# Side-chain preferences of a minibinder against a putative esterase

A methionine at the end of a β-strand, surrounded by side chains from the binder's helix, marks this largely hydrophobic site on a putative esterase from Enterobacteriaceae. The binder is a miniprotein of 69 residues.

Target sequence: MIEIESRELADIPVLHAYPVGQKDTPLPCVIFYHGFTSSSLVYSYFAVALAQAGLRVIMPDAPDHGSRFSSDEARRLNQFWQILLQSMQEFTTLRAAIAEENWLLDDRLAVGGASMGAMTALGITARHPTVKCTASMMGSGYFTSLARSLFPPLIPETAAQQNEFNNIIAPLAEWEATNHLEQLGTDLYCCGMASTMTLCLPTNHYVCSRP

Starting binder sequence: MKITTVEIIIPVASKEDGFEMFLVLAYLLSFSDRKILITADVTPNDDYDPDDDDPFNLPQLVTIKIYSQ

Backbone model:
């Protein structure tokens, strides 16, 4: 049996899942970041599965998502990279709040995410070597290249727009996975495609394999 | 010995997306102190409607089974 609650941690709205009777027990923790236009509630089945396995799960709503949504979808679309940056920056606030609650067993913290959330998790891992595991579902660590090409295209036409673009991009480059390859090389990443896979998982160790 | 069984059925856009979700979940589950076996299978979603824009209206289903001790 597990419990799920909606609450705030340091003014950040989260879905919090854990086994019944273990709300205040230190556990291995997973922070899971949802995708763009999604919410923590959409991924609650991941939280259920993970919490039933004895993990504490924290799923924050990204800026302008879930309970933080402004109802302005066009503005949110134009803020994709700012939302990504803020989510990565909020990680230290979330980690500190989890530690203050004494929820984290032996500094055993993993991060994961889907799409935008996978980019968030990869960026966090690139900067925070204390994160033990990172799981990425349809994510990219090539932030600066994508910022020029994708949501919304950041193509500056004036000197003022170029300065604004550089101010947006400079923080993203700090979090970009390609600038922190040594840290990523020490972690296990589960990215790939397989037709069918069955795994027997030992405690605290996992190796991706393909048939 | 007690074995907990969880079954999750999730609509996905492709077999590749279904198995990626399985691998991500398996990897995160490796963080547990429990002994875990996990399997996945991807099948067509018989309820898929290509004219429905519901985000969960997707052409495949991934069925993930989790056995934990």
């Amino acid at each position: 049996m597990i419990e799920i609650e909606s609450r705030e941690l340091a003014d950040i709205p989260v879905l919090h899942a854990y086994p019944v009777g273990q709300k205040d027990t230190p556990l291995p923790c997973v922070i899971f970041y949802h995708g763009f236009t999604s919410s923590s509630l959409v991924y609650s089945y991941f939280a259920v599965a993970l919490a039933q396995a004895g993990l504490r799960v924290i799923m924050p709503d990204a800026p302008d998502h879930g309970s933080r949504f402004s109802s302005d979808e066009a503005r949110r679309l134009n803020q994709f990279w700012q939302i990504l940056l803020q989510s990565m920056q909020e990680f230290t606030t979330l980690r500190a709040a989890i530690a203050e609650e004494n929820w984290l067993l032996d500094d055993r913290l993993a991060v994961g995410g889907a799409s935008m959330g996978a980019m968030t998790a990869l960026g966090i891992t690139a900067r925070h070597p204390t994160v033990k595991c990172t799981a990425s579902m349809m994510g990219s660590g090539y932030f600066t290249s994508l910022a020029r090409s994708l949501f919304p295209p950041l193509i500056p036409e004036t000197a003022a727009q170029q300065n604004e673009f550089n101010n947006i991009i400079a923080p993203l480059a700090e979090w970009e996975a390609t600038n922190h390859l040594e840290q990523l090389g020490t972690d296990l990443y589960c990215c790939g495609m397989a037709s069918t896979m069955t795994l027997c998982l030992p405690t605290n160790h996992y190796v991706c394999s393909r048939p | 010995m007690k074995i907990t069984t969880v079954e999750i059925i999730i609509p996905v856009a492709s077999k590749e997306d279904g198995f990626e979700m399985f691998l991500v979940l398996a990897y995160l589950l490796s963080f547990s102190d429990r002994k875990i076996l996990i399997t996945a299978d991807v099948t067509p979603n018989d309820d898929y409607d290509p004219d429905d824009d519901d985000p969960f209206n997707l052409p495949q289903l991934v069925t993930i089974k989790i056995y934990s001790q």

All structures are computed, and each substitution's effect is inferred from the modelled interface rather than measured. Every mutant is made from, and compared with, the best design so far, called the template.

## The helix and the loop that follows it

The first mutant, with histidine in place of Leu23, glutamine in place of Ser32 and alanine in place of Arg34, is predicted to bind worse. In the template, helical Leu23 touches target Cys190, while Ser32 and Arg34 in the loop hydrogen-bond to the backbones of target Ala53 and Gln52, respectively. The mutant cannot be placed reliably, and no single substitution can be blamed.

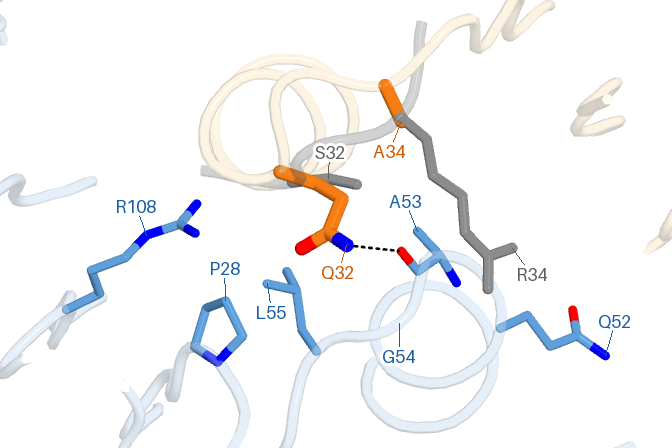
Glutamine in place of Ser32 and alanine in place of Arg34 near target Gln52, Ala53 and Leu55, with old side chains gray, new ones orange and target residues blue. Here and below, any dashes link polar atoms that lie close in one sampled model; the text counts only contacts that most of the models share.

Aspartate in place of Phe22 leaves computed binding about the same. The helical phenylalanine rests on target Met197, whereas aspartate finds no lasting partner and the binder shifts. This ring appears dispensable, though the template keeps it.

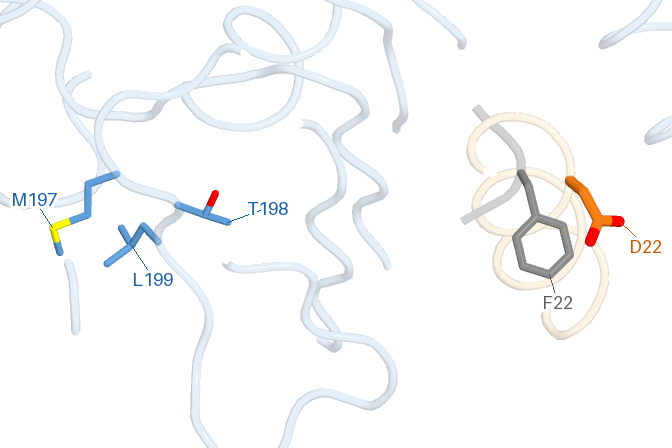
Aspartate in place of Phe22, beside target Met197, Thr198 and Leu199.

Isoleucine in place of Glu20 is predicted to destabilize the complex. The glutamate, early in the helix, lies against target Met137 and hydrogen-bonds to the backbone of Met138. Isoleucine's β-branched shape may fit poorly here, but the mutant's placement is too uncertain to tell.

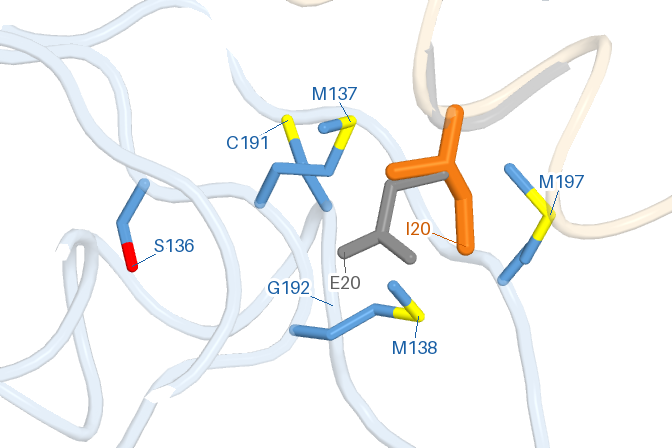
Isoleucine in place of Glu20, near target Ser136, Met137 and Met138.

With histidine in place of Phe31, proline in place of Asp33 and glutamine in place of Phe56, computed binding goes down. Phe31 ends the helix among target Pro28, Arg108, Leu109, Ala110, Lys132 and Cys133. In the binder's loops, Asp33 forms a salt bridge with target Arg108, and Phe56 grazes target Val42. Lost hydrophobic packing or charge pairing could be responsible, but the substitutions come together and yield no dependable structure.

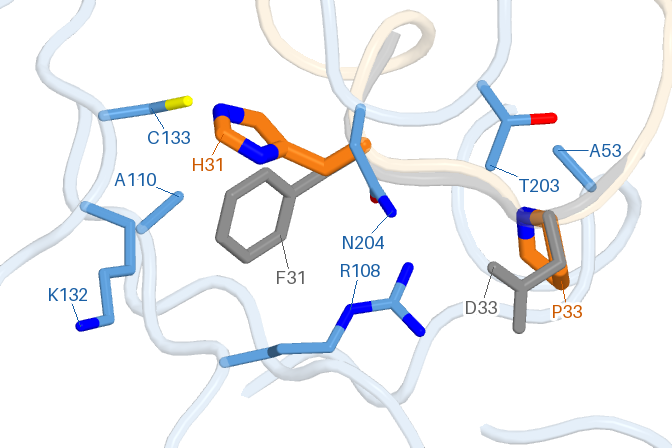
Histidine in place of Phe31 and proline in place of Asp33, laid onto the earlier design's pose near target Arg108, Ala110 and Lys132.

Tyrosine in place of Met21 makes no appreciable difference to predicted binding and is not retained. Both side chains reach from the helix to target Phe46 and Met137, and tyrosine also meets Tyr45. There seems to be room for a ring, without any reward for the added contact.

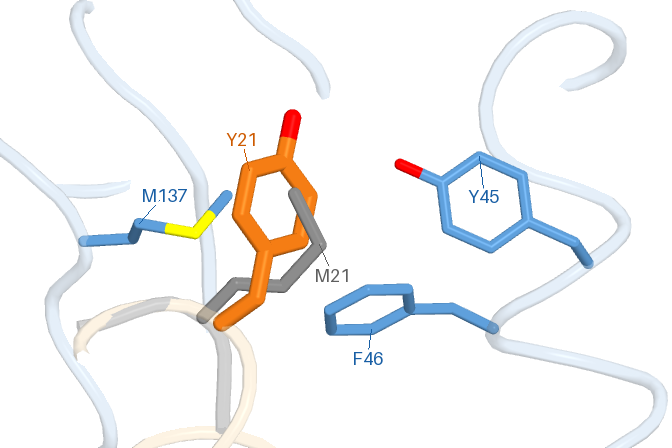
Tyrosine in place of Met21, with target Tyr45, Phe46 and Met137.

The mutant carrying methionine in place of Leu28 is predicted to bind worse. Leucine projects from the helix into a hydrophobic patch formed by target Val30, Phe32, Leu50 and Ala135. No trustworthy arrangement emerges for methionine, whose longer, more flexible chain may fill this space less neatly. The starting design remains the template.

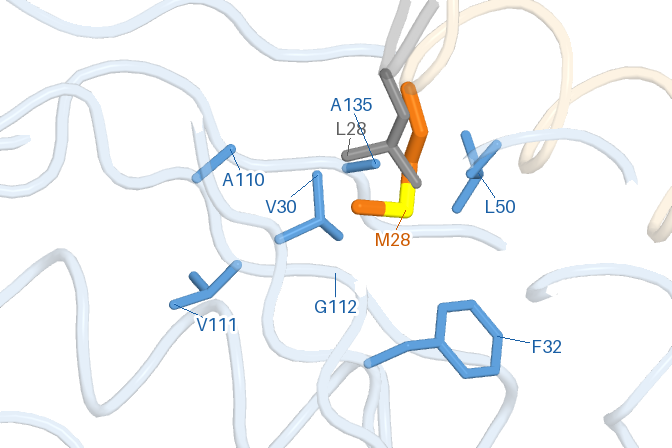
Methionine in place of Leu28, among target Val30, Phe32, Leu50 and Ala135.

Lysine in place of Tyr27 is predicted to stabilize the complex greatly, and this mutant becomes the template. The helical tyrosine spans target Cys133 to Ala135 and Leu188 to Cys190, hydrogen-bonding to the Leu188 backbone. Lysine keeps only the first stretch and bonds to the backbone of Thr134 instead. Elsewhere, binder Lys15 gains a hydrogen bond to the backbone of target Ala194, and binder Val6 and Phe19 reach target Ala49 and Met197, respectively. A slender chain with a polar tip may let the helix settle better than a bulky ring does.

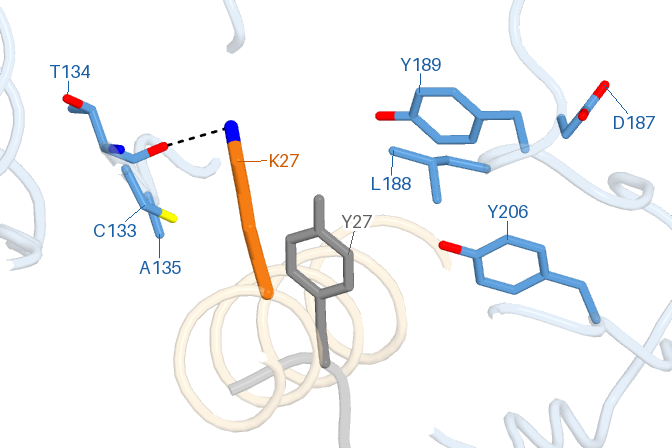
Lysine in place of Tyr27, near target Cys133, Thr134, Ala135 and Leu188.

## The flanks of the helix and the neighbouring sheet

Computed binding falls steeply with methionine in place of Ala26, glutamate in place of Asp33 and threonine in place of Arg34. The helical alanine only brushes target Leu199 and Leu201, while the loop residues provide the salt bridge to target Arg108 and the hydrogen bond to Gln52. Crowding beside the helix and a disturbed loop are both plausible, and the mutant's uncertain position cannot distinguish them.

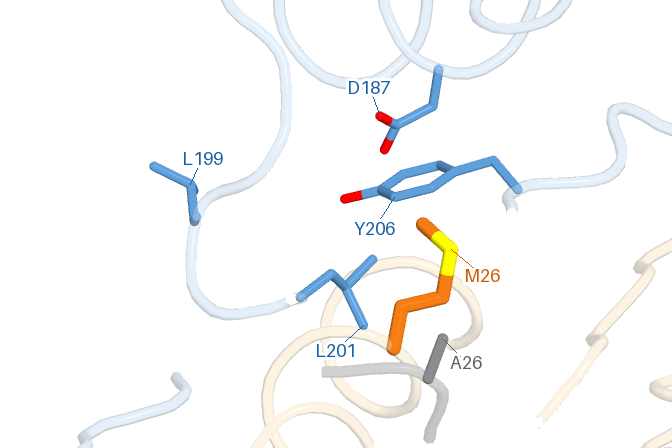
Methionine in place of Ala26, beside target Leu199 and Leu201.

Tyrosine in place of Leu29 is predicted to destabilize the complex severely. Leucine, late in the helix, sits against target Leu50. Tyrosine contacts Ala49, Leu50 and Ala53 and hydrogen-bonds to the backbones of Ala49 and Leu50, but the binder moves and its Phe22 leaves target Thr198. The larger ring probably displaces the helix at a cost that the new bonds do not repay.

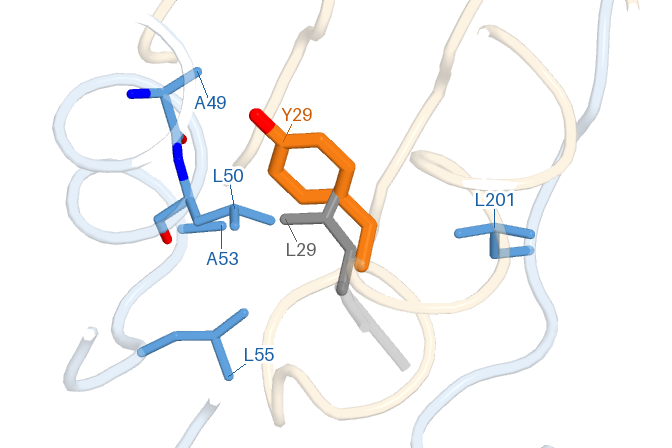
Tyrosine in place of Leu29, with target Ala49, Leu50 and Ala53.

With isoleucine in place of Ala26 as its only substitution, the binder is predicted to bind far worse. Isoleucine presses against target Leu188 and Leu199, where alanine makes little contact of any kind, yet binder Val6 loses target Ala49 and binder Phe22 loses Thr198. Bulk here may wedge the partners apart, which would also fit the earlier mutant containing methionine at this position.

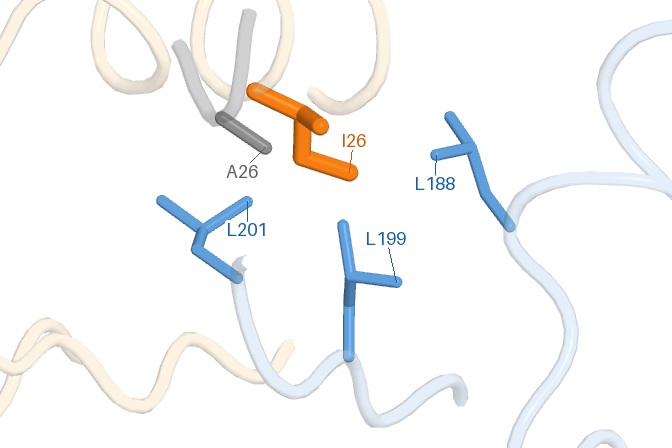
Isoleucine in place of Ala26, near target Leu188, Leu199 and Leu201.

Arginine in place of Ile10 raises computed binding and is carried forward. Both residues lie against target Tyr45 from the binder's first strand, and binder Phe19 now also touches target Cys191. Arginine can pair favorably with an aromatic ring while tolerating solvent, although the similar contacts leave the cause unsettled.

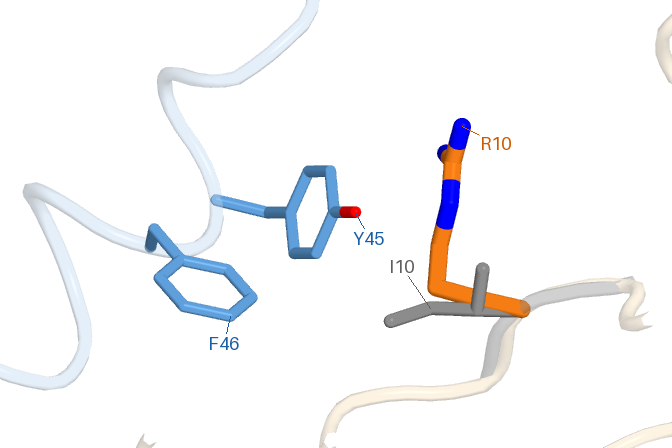
Arginine in place of Ile10, beside target Tyr45 and Phe46.

Predicted binding holds level with tyrosine in place of Phe22, so the template stands. Phenylalanine here covers target Met197, Thr198 and Leu199, while tyrosine makes no persistent contact. The binder shifts, and its Lys15 loses the hydrogen bond to target Ala194. As with aspartate, giving up this packing seems to cost little.

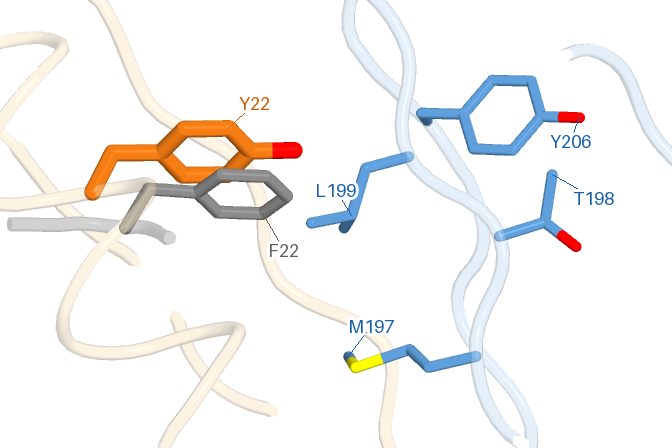
Tyrosine in place of Phe22, near target Met197, Thr198 and Leu199.

## Along the target's strands and adjoining loops

Glutamate in place of Asp17 has essentially no effect on computed binding and is not adopted. Either acid, near the start of the helix, merely skims target Gly139, so the extra length offers nothing new.

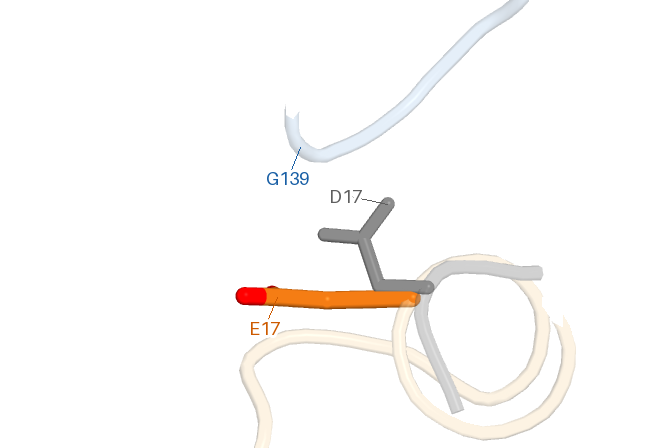
Glutamate in place of Asp17, with target Gly139.

Methionine in place of Phe31 is predicted to stabilize the complex and joins the template. It preserves the packing against target Arg108, Leu109, Ala110, Lys132 and Cys133, along with the hydrogen bond from its own backbone to Arg108, and adds Leu55. A flexible hydrophobic chain may follow this pocket more closely than a rigid ring.

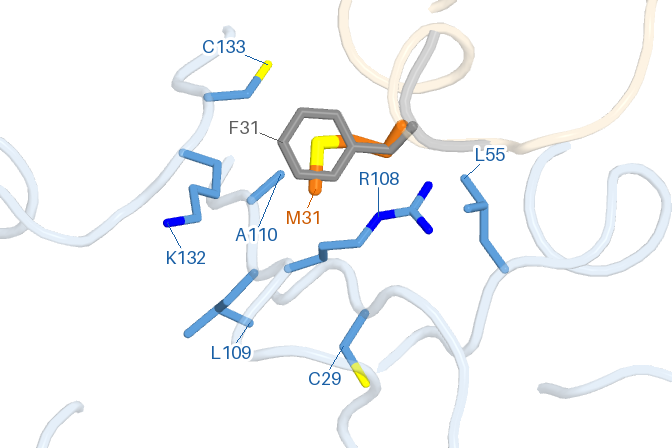
Methionine in place of Phe31, among target Leu55, Arg108, Ala110 and Cys133.

Computed binding goes up with phenylalanine in place of Val24, valine in place of Ile66 and isoleucine in place of Ser68, and all three are kept. In mid-helix, Val24 touches only target Met137, whereas phenylalanine also reaches Phe32, Phe46, Gly112, Gly113, Ala135 and Ser136. On the third strand, position 66 gives up a faint contact with target Ala49, and position 68 extends from target Ala53 to Gln52 as well. Meanwhile, binder Leu28 loses target Phe32, and binder Arg34 releases Gln52 and Ala53. Filling a hollow above the glycines is an attractive explanation, but no mutant isolates it.

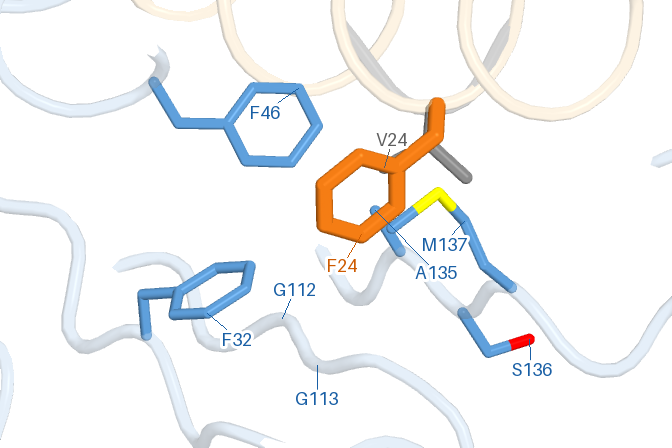
Phenylalanine in place of Val24, with target Phe32, Phe46, Gly112, Gly113 and Met137.

With methionine in place of Glu20, the binder is predicted to bind about as well, and glutamate stays. Methionine lies along target Met137, Met138 and Gly139 without glutamate's hydrogen bonds to their backbone at Met138 and Gly139. Those bonds therefore seem replaceable by packing. Isoleucine's earlier cost may reflect shape more than lost polarity, although the templates differ.

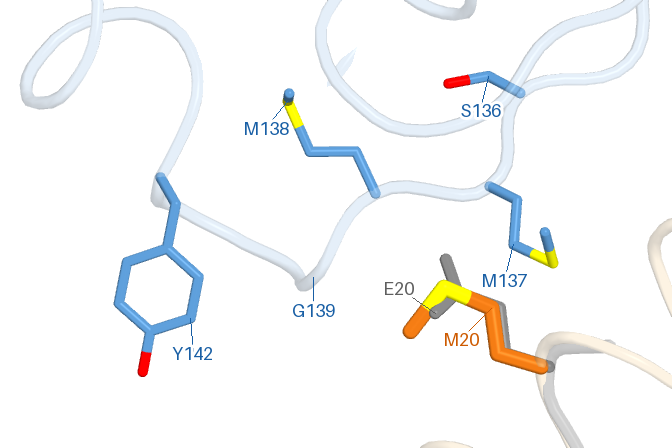
Methionine in place of Glu20, beside target Met137, Met138 and Gly139.

Tyrosine in place of Ile8, methionine in place of Phe19 and leucine in place of Lys27 together lower computed binding sharply. On the first strand, tyrosine keeps isoleucine's contact with target Tyr45, adds Ala49 and hydrogen-bonds to both backbones. In the helix, Met19 retains only Met197 of the target stretch from Ala194 to Met197, and Leu27 trades target Thr134, hydrogen bond included, for Leu188. The binder also shifts, breaking the backbone bond between its Ile36 and target Leu201. Any of these losses could contribute, and the template is unchanged.

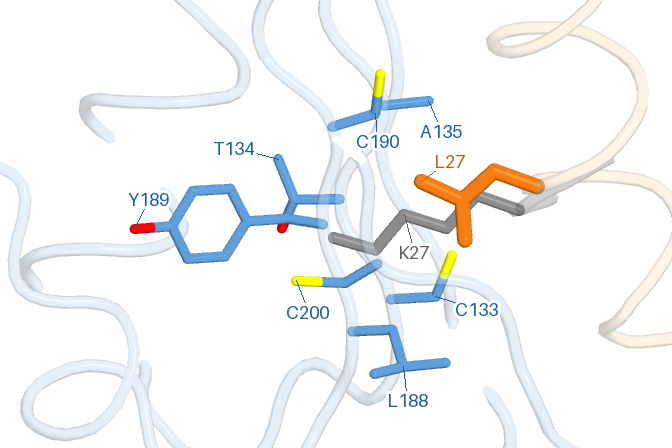
Leucine in place of Lys27, near target Cys133, Thr134, Ala135 and Leu188.

## The interface as a whole

The best design carries Arg10, Phe24, Lys27, Met31, Val66 and Ile68. Its interface is modelled with confidence, and it is predicted to bind far better than the starting design.

Final binder sequence: MKITTVEIIRPVASKEDGFEMFLFLAKLLSMSDRKILITADVTPNDDYDPDDDDPFNLPQLVTIKVYIQ

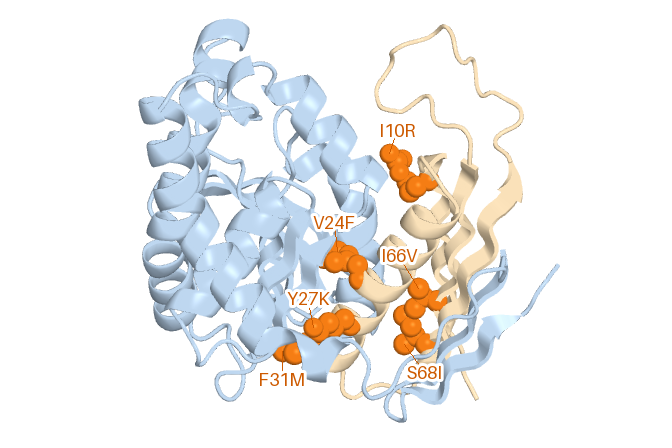
The whole final complex, with the target pale blue, the binder pale orange and side chains that differ from the start shown as orange spheres.

The predictions favor a mostly hydrophobic helix beside a strand whose Ile36, Ile38, Ala40 and Val42 pair backbone to backbone with the target between Ser195 and Leu201. On the helix, they favor leucine at 28 and 29, methionine at 31 and, most clearly, lysine at 27, reaching the backbone of target Thr134. Arginine suits binder position 10, against target Tyr45. Phenylalanine at 24, beside target Met137, is supported only together with Val66 and Ile68. The case for keeping binder Phe19, Ser32 and Asp33 likewise rests on contacts and combined substitutions.

Position 20 appears to suit a long chain without β-branching, while positions 17, 21 and 22 tolerate the replacements tried. The predictions argue against isoleucine at 20, methionine at 28 and especially added bulk at 26 or 29, where new local contacts come at the expense of packing elsewhere.